Mutating a minibinder against an Actinomycetes helix-turn-helix protein

The target was a helix-turn-helix domain-containing protein from Actinomycetes.

Target sequence: MKELTEAYRGGATLKELARRYGLHRSTVDRHLERAGVHKRPMVKMTPARVAEARKPYEQGWSTARIGRELYVDASTVCKTLKRAGVQMRPPVA

Starting binder sequence: PSAKEKMIAVLEKQLAIKMKEPTRPAVEQNFDYIIVKFLDELEEIGDEKFEEQIGDQFNDFVDKLDESDDPNQIYKDFVDLAKALKALVEAV

In silico complex, binder last:
């Protein structure tokens, strides 16, 4: 538990910790929660966080790039923007 | 069509696009499109393990985007992603 918490604070992801310790991601999540560790933002989307994703997206940024800046997965960025009513870009040839 | 069929159709359309001069922005835009089209279908299927597998593929591709500046390699990795996603969708 202490080693797992220290690894997380040192930058390890939940996926890496699950793999390293032979645990399910949900088990890793519960251990961090019990230890009082504030997870790096798995961002609950406040209006401010939505604006932080929307502005760069409308300026042409990909969700992968936005996710890197906001420390969230690209799919979380996409979900956030779609739920906020942002018109998502169509594919190109 | 079912959620599975819709996801396959999205991937097959992407695989049918044959970018003659790929660019990072174009590949990234089409990657975002796949994510957007998958969101509702993943929710409809409601299989947590499958969602994790799909998410893992998305995240692995994002890592590869960071590892190369060559648009042709980025596009090859995107095609590989689409094929890997198709195999996962077919198995669920």
């Amino acid at each position: 538990m202490k080693e797992l918490t220290e690894a997380y604070r040192g930058g390890a992801t939940l996926k890496e910790l699950a793999r390293r310790y032979g645990l399910h991601r949900s088990t890793v999540d519960r251990h961090l929660e019990r230890a009082g560790v504030h997870k790096r933002p798995m961002v609950k989307m406040t209006p401010a966080r939505v604006a932080e994703a929307r502005k760069p997206y409308e300026q042409g940024w990909s969700t992968a790039r936005i996710g890197r800046e906001l420390y969230v997965d690209a799919s979380t960025v996409c979900k956030t923007l779609k739920r906020a009513g942002v018109q998502m870009r169509p594919p190109v040839a | 069509p079912s959620a599975k069929e819709k996801m396959i159709a999205v991937l097959e359309k992407q695989l049918a696009i044959k970018m003659k001069e790929p660019t990072r922005p174009a590949v990234e835009q089409n990657f975002d499109y796949i994510i957007v089209k998958f969101l509702d279908e993943l929710e409809e299927i409601g299989d947590e393990k499958f969602e994790e597998q799909i998410g893992d593929q998305f995240n692995d591709f994002v890592d590869k985007l960071d590892e190369s500046d060559d648009p042709n390699q980025i596009y090859k990795d995107f095609v590989d992603l689409a094929k890997a996603l198709k195999a996962l969708v077919e198995a669920v």

All structures and outcomes described here were computed, and none was measured in an experiment.

Candidate 1 combined Q29E, N30R, I35E and E52R, and its predicted affinity was far lower than the starting binder's. Binder Gln29 and Asn30 had lain along the target's Arg89 to Val92 loop, hydrogen bonding to its backbone, while Ile35 had rested against target Ala74, Ser75 and Cys78. The variant could not be placed reliably. Burying a charge at position 35 was plausibly costly, but no single mutation could be blamed.

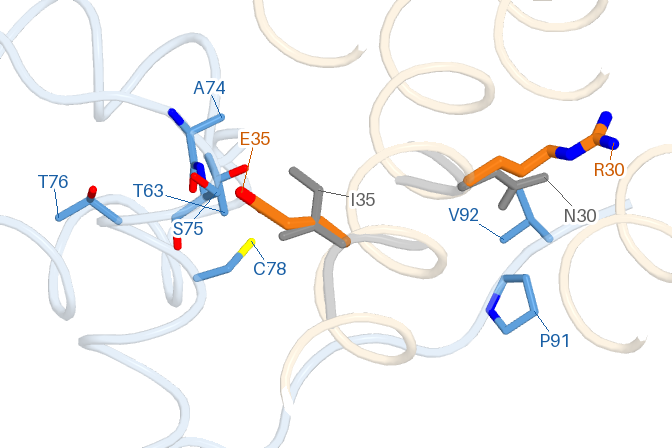
I35E and N30R overlaid on the parent pose near target Ala74, Cys78, Pro91 and Val92, with old side chains gray, new ones orange and target residues blue. In every panel, a dashed line is a polar contact in that particular model; only those that persist from model to model count as bonds in the text.

Candidate 2 carried Q29V alone and underperformed badly in silico, with no dependable binding mode. Binder Gln29 had leaned on target Arg89 and hydrogen bonded to the Pro90 backbone. Valine's short, nonpolar side chain cannot make that bond, which probably mattered.

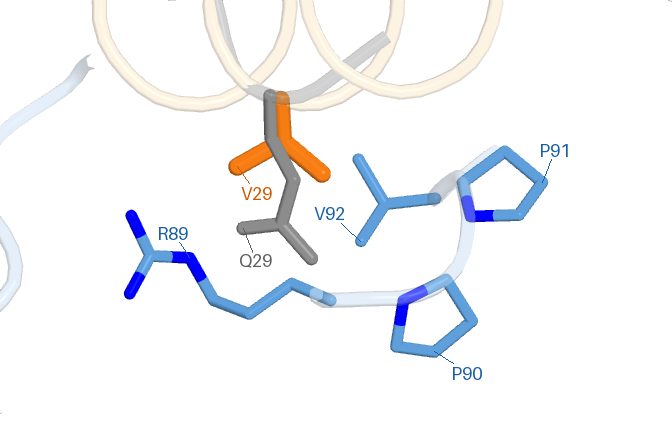
Q29V overlaid on the parent pose beside target Arg89 to Val92.

Candidate 3, K18P with I34V, was predicted to be advantageous and became the parent sequence. Neither position held a steady target contact before or after. Elsewhere, binder Ile17 and Met19 left target Ala93, and binder Arg24 approached the like-charged target Arg68, so the contacts did not explain the gain. Proline may have stiffened the binder loop.

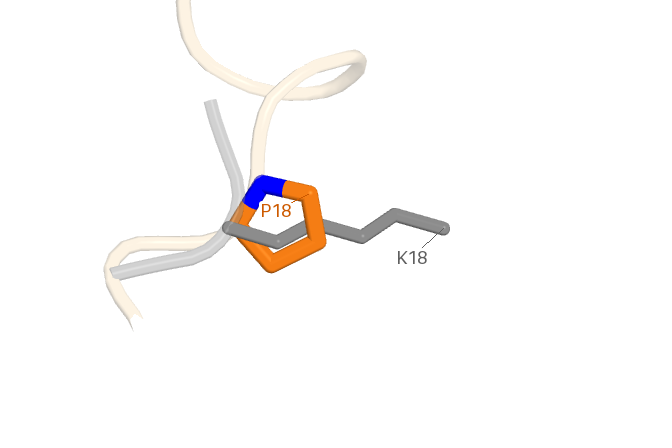
K18P with the old binder overlaid on the new pose and no target residue near enough to draw.

Candidate 4 introduced Y33M in binder helix 2, and predicted affinity fell sharply. Tyr33 had sat against target Pro90 and Pro91, whereas the methionine variant found no convincing pose. Aromatic rings stack well on prolines, and a flexible chain was probably a poor substitute.

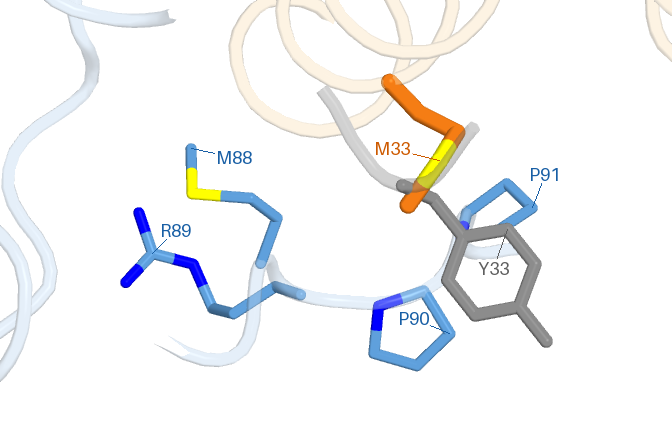
Y33M beside target Met88 to Pro91.

Candidate 5 put D60P into helix 3 and was predicted to be severely damaging, leaving the binder's placement uncertain. Binder Asp60, salt-bridged to target Lys15 at the start, only grazed target His24 in the parent sequence. Disruption of the helix by proline therefore seemed a likelier cause than a lost contact.

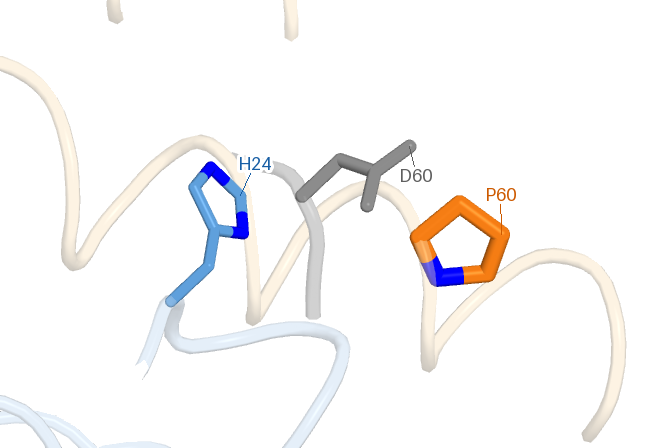
D60P near target His24.

Candidate 6 brought together I8L, K13M, G55L and Y75W. The modelled interface improved, and all four entered the parent sequence. Of these, only Leu55 in helix 3 reached the target, brushing Ser75. Binder Ile17 also regained target Ala93, and binder Val36 met target Lys82. Replacing a helical glycine may have steadied the fold, although no mutation was tested separately.

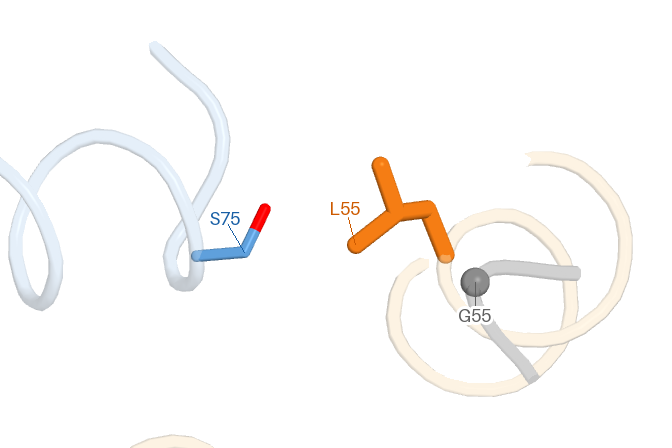
G55L near target Ser75.

Candidate 7, V36G in helix 2, outperformed the parent sequence in silico and replaced it. Val36 had pressed against target Cys78, Lys82 and Met88, which glycine only skimmed, but binder Asp32 now also reached Met88. Removing bulk may have let the helix settle more favorably against the target.

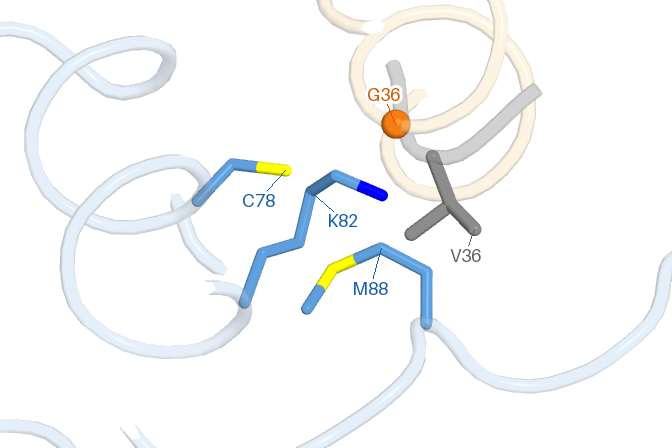
V36G facing target Cys78, Lys82 and Met88.

Candidate 8 made the helix 3 mutation V62L, and predicted affinity was lower. Leucine kept valine's contact with target Ala64 and added Ala74, yet the hydrogen bond from binder Asn59 to target Asp73 disappeared. The longer side chain may have nudged its neighbor out of position.

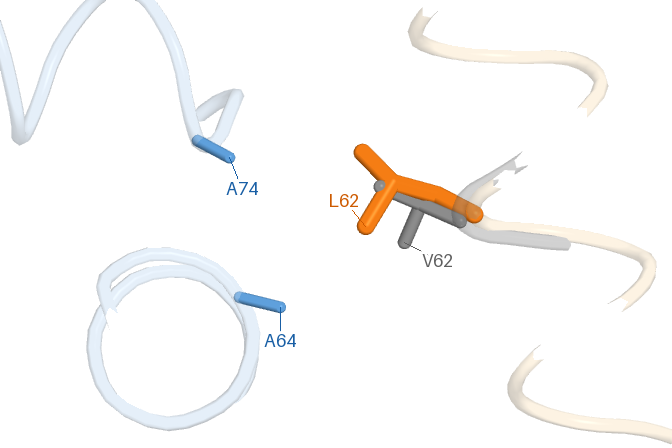
V62L near target Ala64 and Ala74, with the old binder overlaid on the new pose.

Candidate 9 paired A26G with N30M, and the modelled interface deteriorated so far that no pose could be trusted. Binder Ala26 had just reached target Val92, while Asn30 had nestled against target Pro91 and Val92 and bonded to the latter's backbone. Methionine could not supply that bond, and glycine may have loosened helix 2. Either could have been responsible.

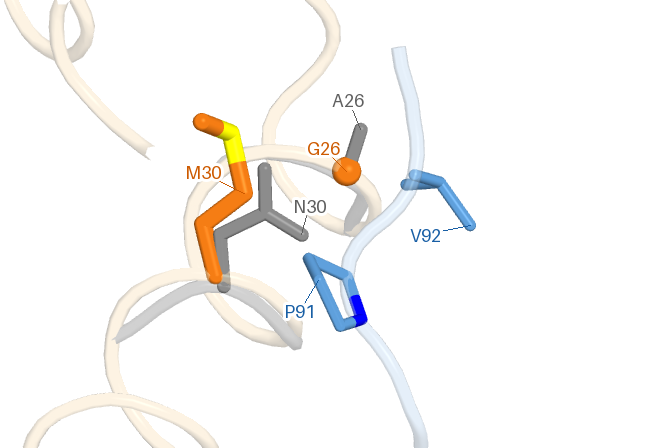
N30M and A26G overlaid on the parent pose beside target Pro91 and Val92.

Candidate 10 carried D32Q, Y33F, E52R and F58M. Its predicted affinity was much lower, and its binding mode was unresolved. Binder Asp32 had hydrogen bonded to both the backbone and side chain of target Thr63, an arrangement that longer, neutral glutamine might not reproduce. However, the binder's ring against target Pro90 and Pro91 lost its hydroxyl, and helix 3 changed too, so the cause remained open.

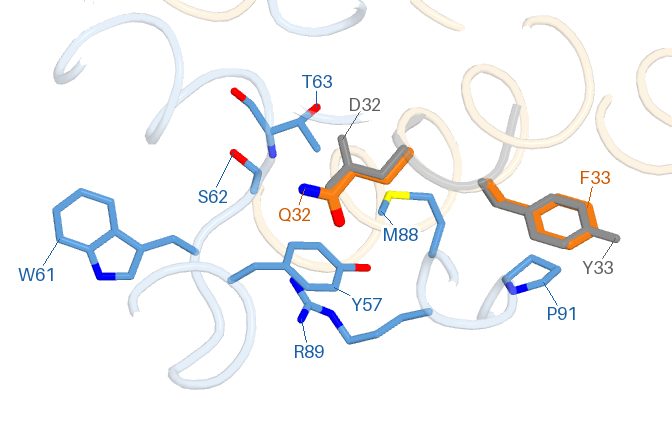
D32Q and Y33F overlaid on the parent pose near target Ser62, Thr63, Met88 and Pro91.

Candidate 11, I35W in helix 2, underperformed by a wide margin in silico. Tryptophan retained target Ser75 and Cys78 and bonded to the Ser75 backbone, and binder Glu51 gained a salt bridge to target Lys79. But contact with target Ala74 was lost, as was the bond from binder Asn59 to target Asp73. The ring was probably too large for this patch of small residues.

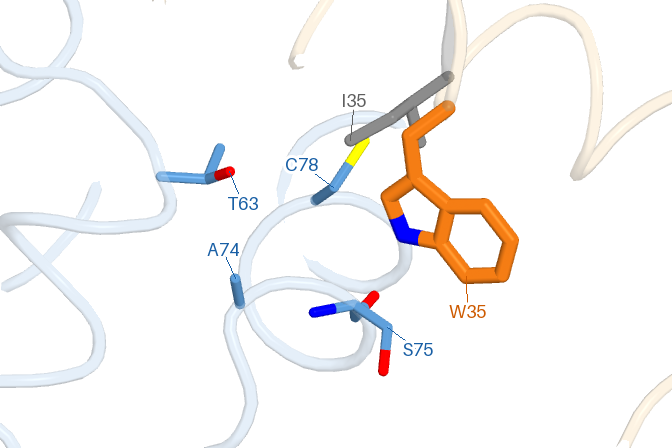
I35W among target Thr63, Ala74, Ser75 and Cys78.

Candidate 12 contained D56N, which was predicted to be tolerated but was not kept. Neither aspartate nor asparagine at this helix 3 position engaged the target consistently, so the charge appeared to matter little.

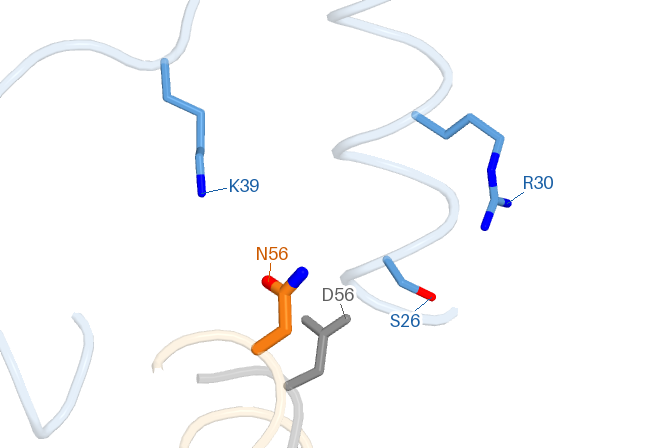
D56N with target Ser26, Arg30 and Lys39.

Candidate 13 combined M13E and V79I, leaving predicted affinity about level and the parent sequence in place. Binder Met13 in helix 1 had by then settled against target Pro91, which glutamate only brushed, while binder position 79 had no stable contact either way. The methionine contact looked dispensable.

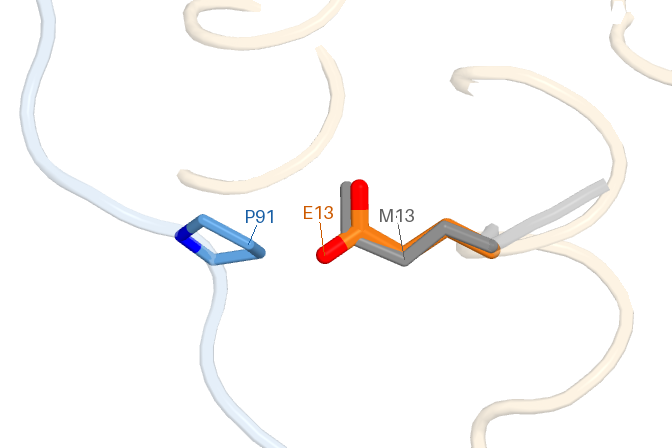
M13E beside target Pro91.

Candidate 14, E28Q with E52F, was predicted to be damaging. Binder Gln28 preserved the hydrogen bond to target Ser62, and Phe52 removed a negative charge near target Asp29 and Glu33. However, binder Met13, Ile17 and Asp32 lost their respective contacts with target Pro91, Ala93 and Met88. Those losses may have outweighed any relief from repulsion, though which mutation caused them was unclear.

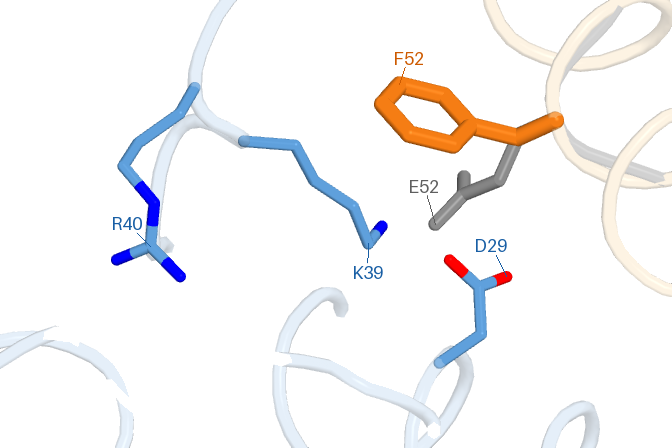
E52F near target Asp29, Lys39 and Arg40, with the old binder overlaid on the new pose.

Candidate 15 introduced P18K and G36S, roughly matched the parent sequence in silico, and was not carried forward. Binder Ser36 hydrogen bonded to target Lys82 and touched Met88, which binder Asp32 gave up. The restored binder Lys18 grazed target Ala93. The gains and losses may have cancelled.

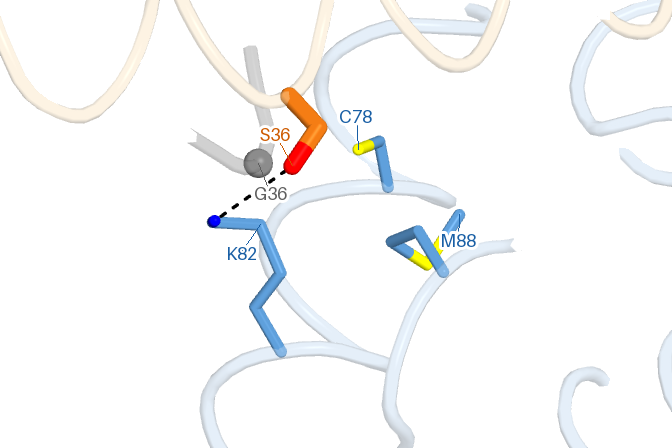
G36S facing target Cys78, Lys82 and Met88.

Candidate 16 joined I35V with D56E, and predicted affinity was essentially unchanged, so the parent sequence stayed. Binder Val35 held target Ser75 and Cys78 but not Ala74, while binder Glu56 came near the like-charged target Asp29. This suggested that tryptophan's problem at position 35 had been bulk more than the loss of Ala74.

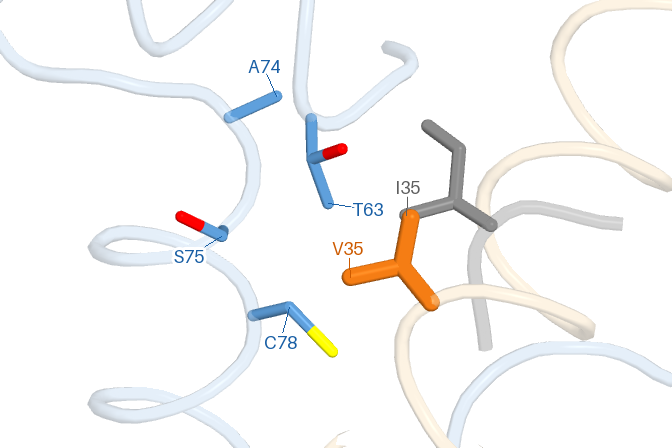
I35V among target Thr63, Ala74, Ser75 and Cys78.

The best design overall was candidate 7, carrying I8L, K13M, K18P, I34V, V36G, G55L and Y75W. Its interface was modelled with confidence, and its predicted affinity was far higher than the starting binder's.

Final binder sequence: PSAKEKMLAVLEMQLAIPMKEPTRPAVEQNFDYVIGKFLDELEEIGDEKFEEQILDQFNDFVDKLDESDDPNQIWKDFVDLAKALKALVEAV

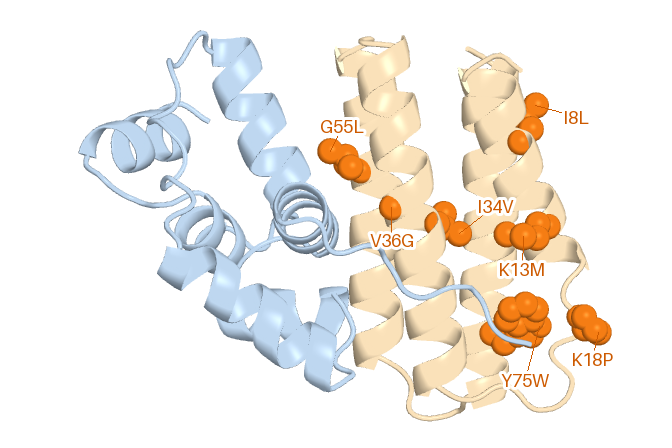
The whole final complex, with the target pale blue, the binder pale orange and side chains that differ from the start as orange spheres.

The predictions favored a binder whose helix 2 carried most of the interface. Along the target's Arg89 to Val92 loop, that meant a hydrogen-bonding amide at binder Gln29, an aromatic ring at Tyr33 and probably another amide at Asn30. Binder Asp32 supplied a short acidic partner for target Thr63, although it, like Asn30, was only mutated alongside other positions. Near target Cys78, the models preferred a modest aliphatic side chain at binder position 35 and a very small residue at 36.

The favored design also retained binder Glu28 at target Ser62 and binder Leu39 at target Cys78 and Lys79, with salt bridges from binder Asp40 and Asp66 to target Lys82 and Arg68, respectively. On helix 3, it kept a compact Val62 against target Ala64 and Asn59 bonded to target Asp73. The predictions argued against extra bulk at binder positions 35 and 62, proline within helix 3, and removal of the polar side chains that bonded to the target's backbone.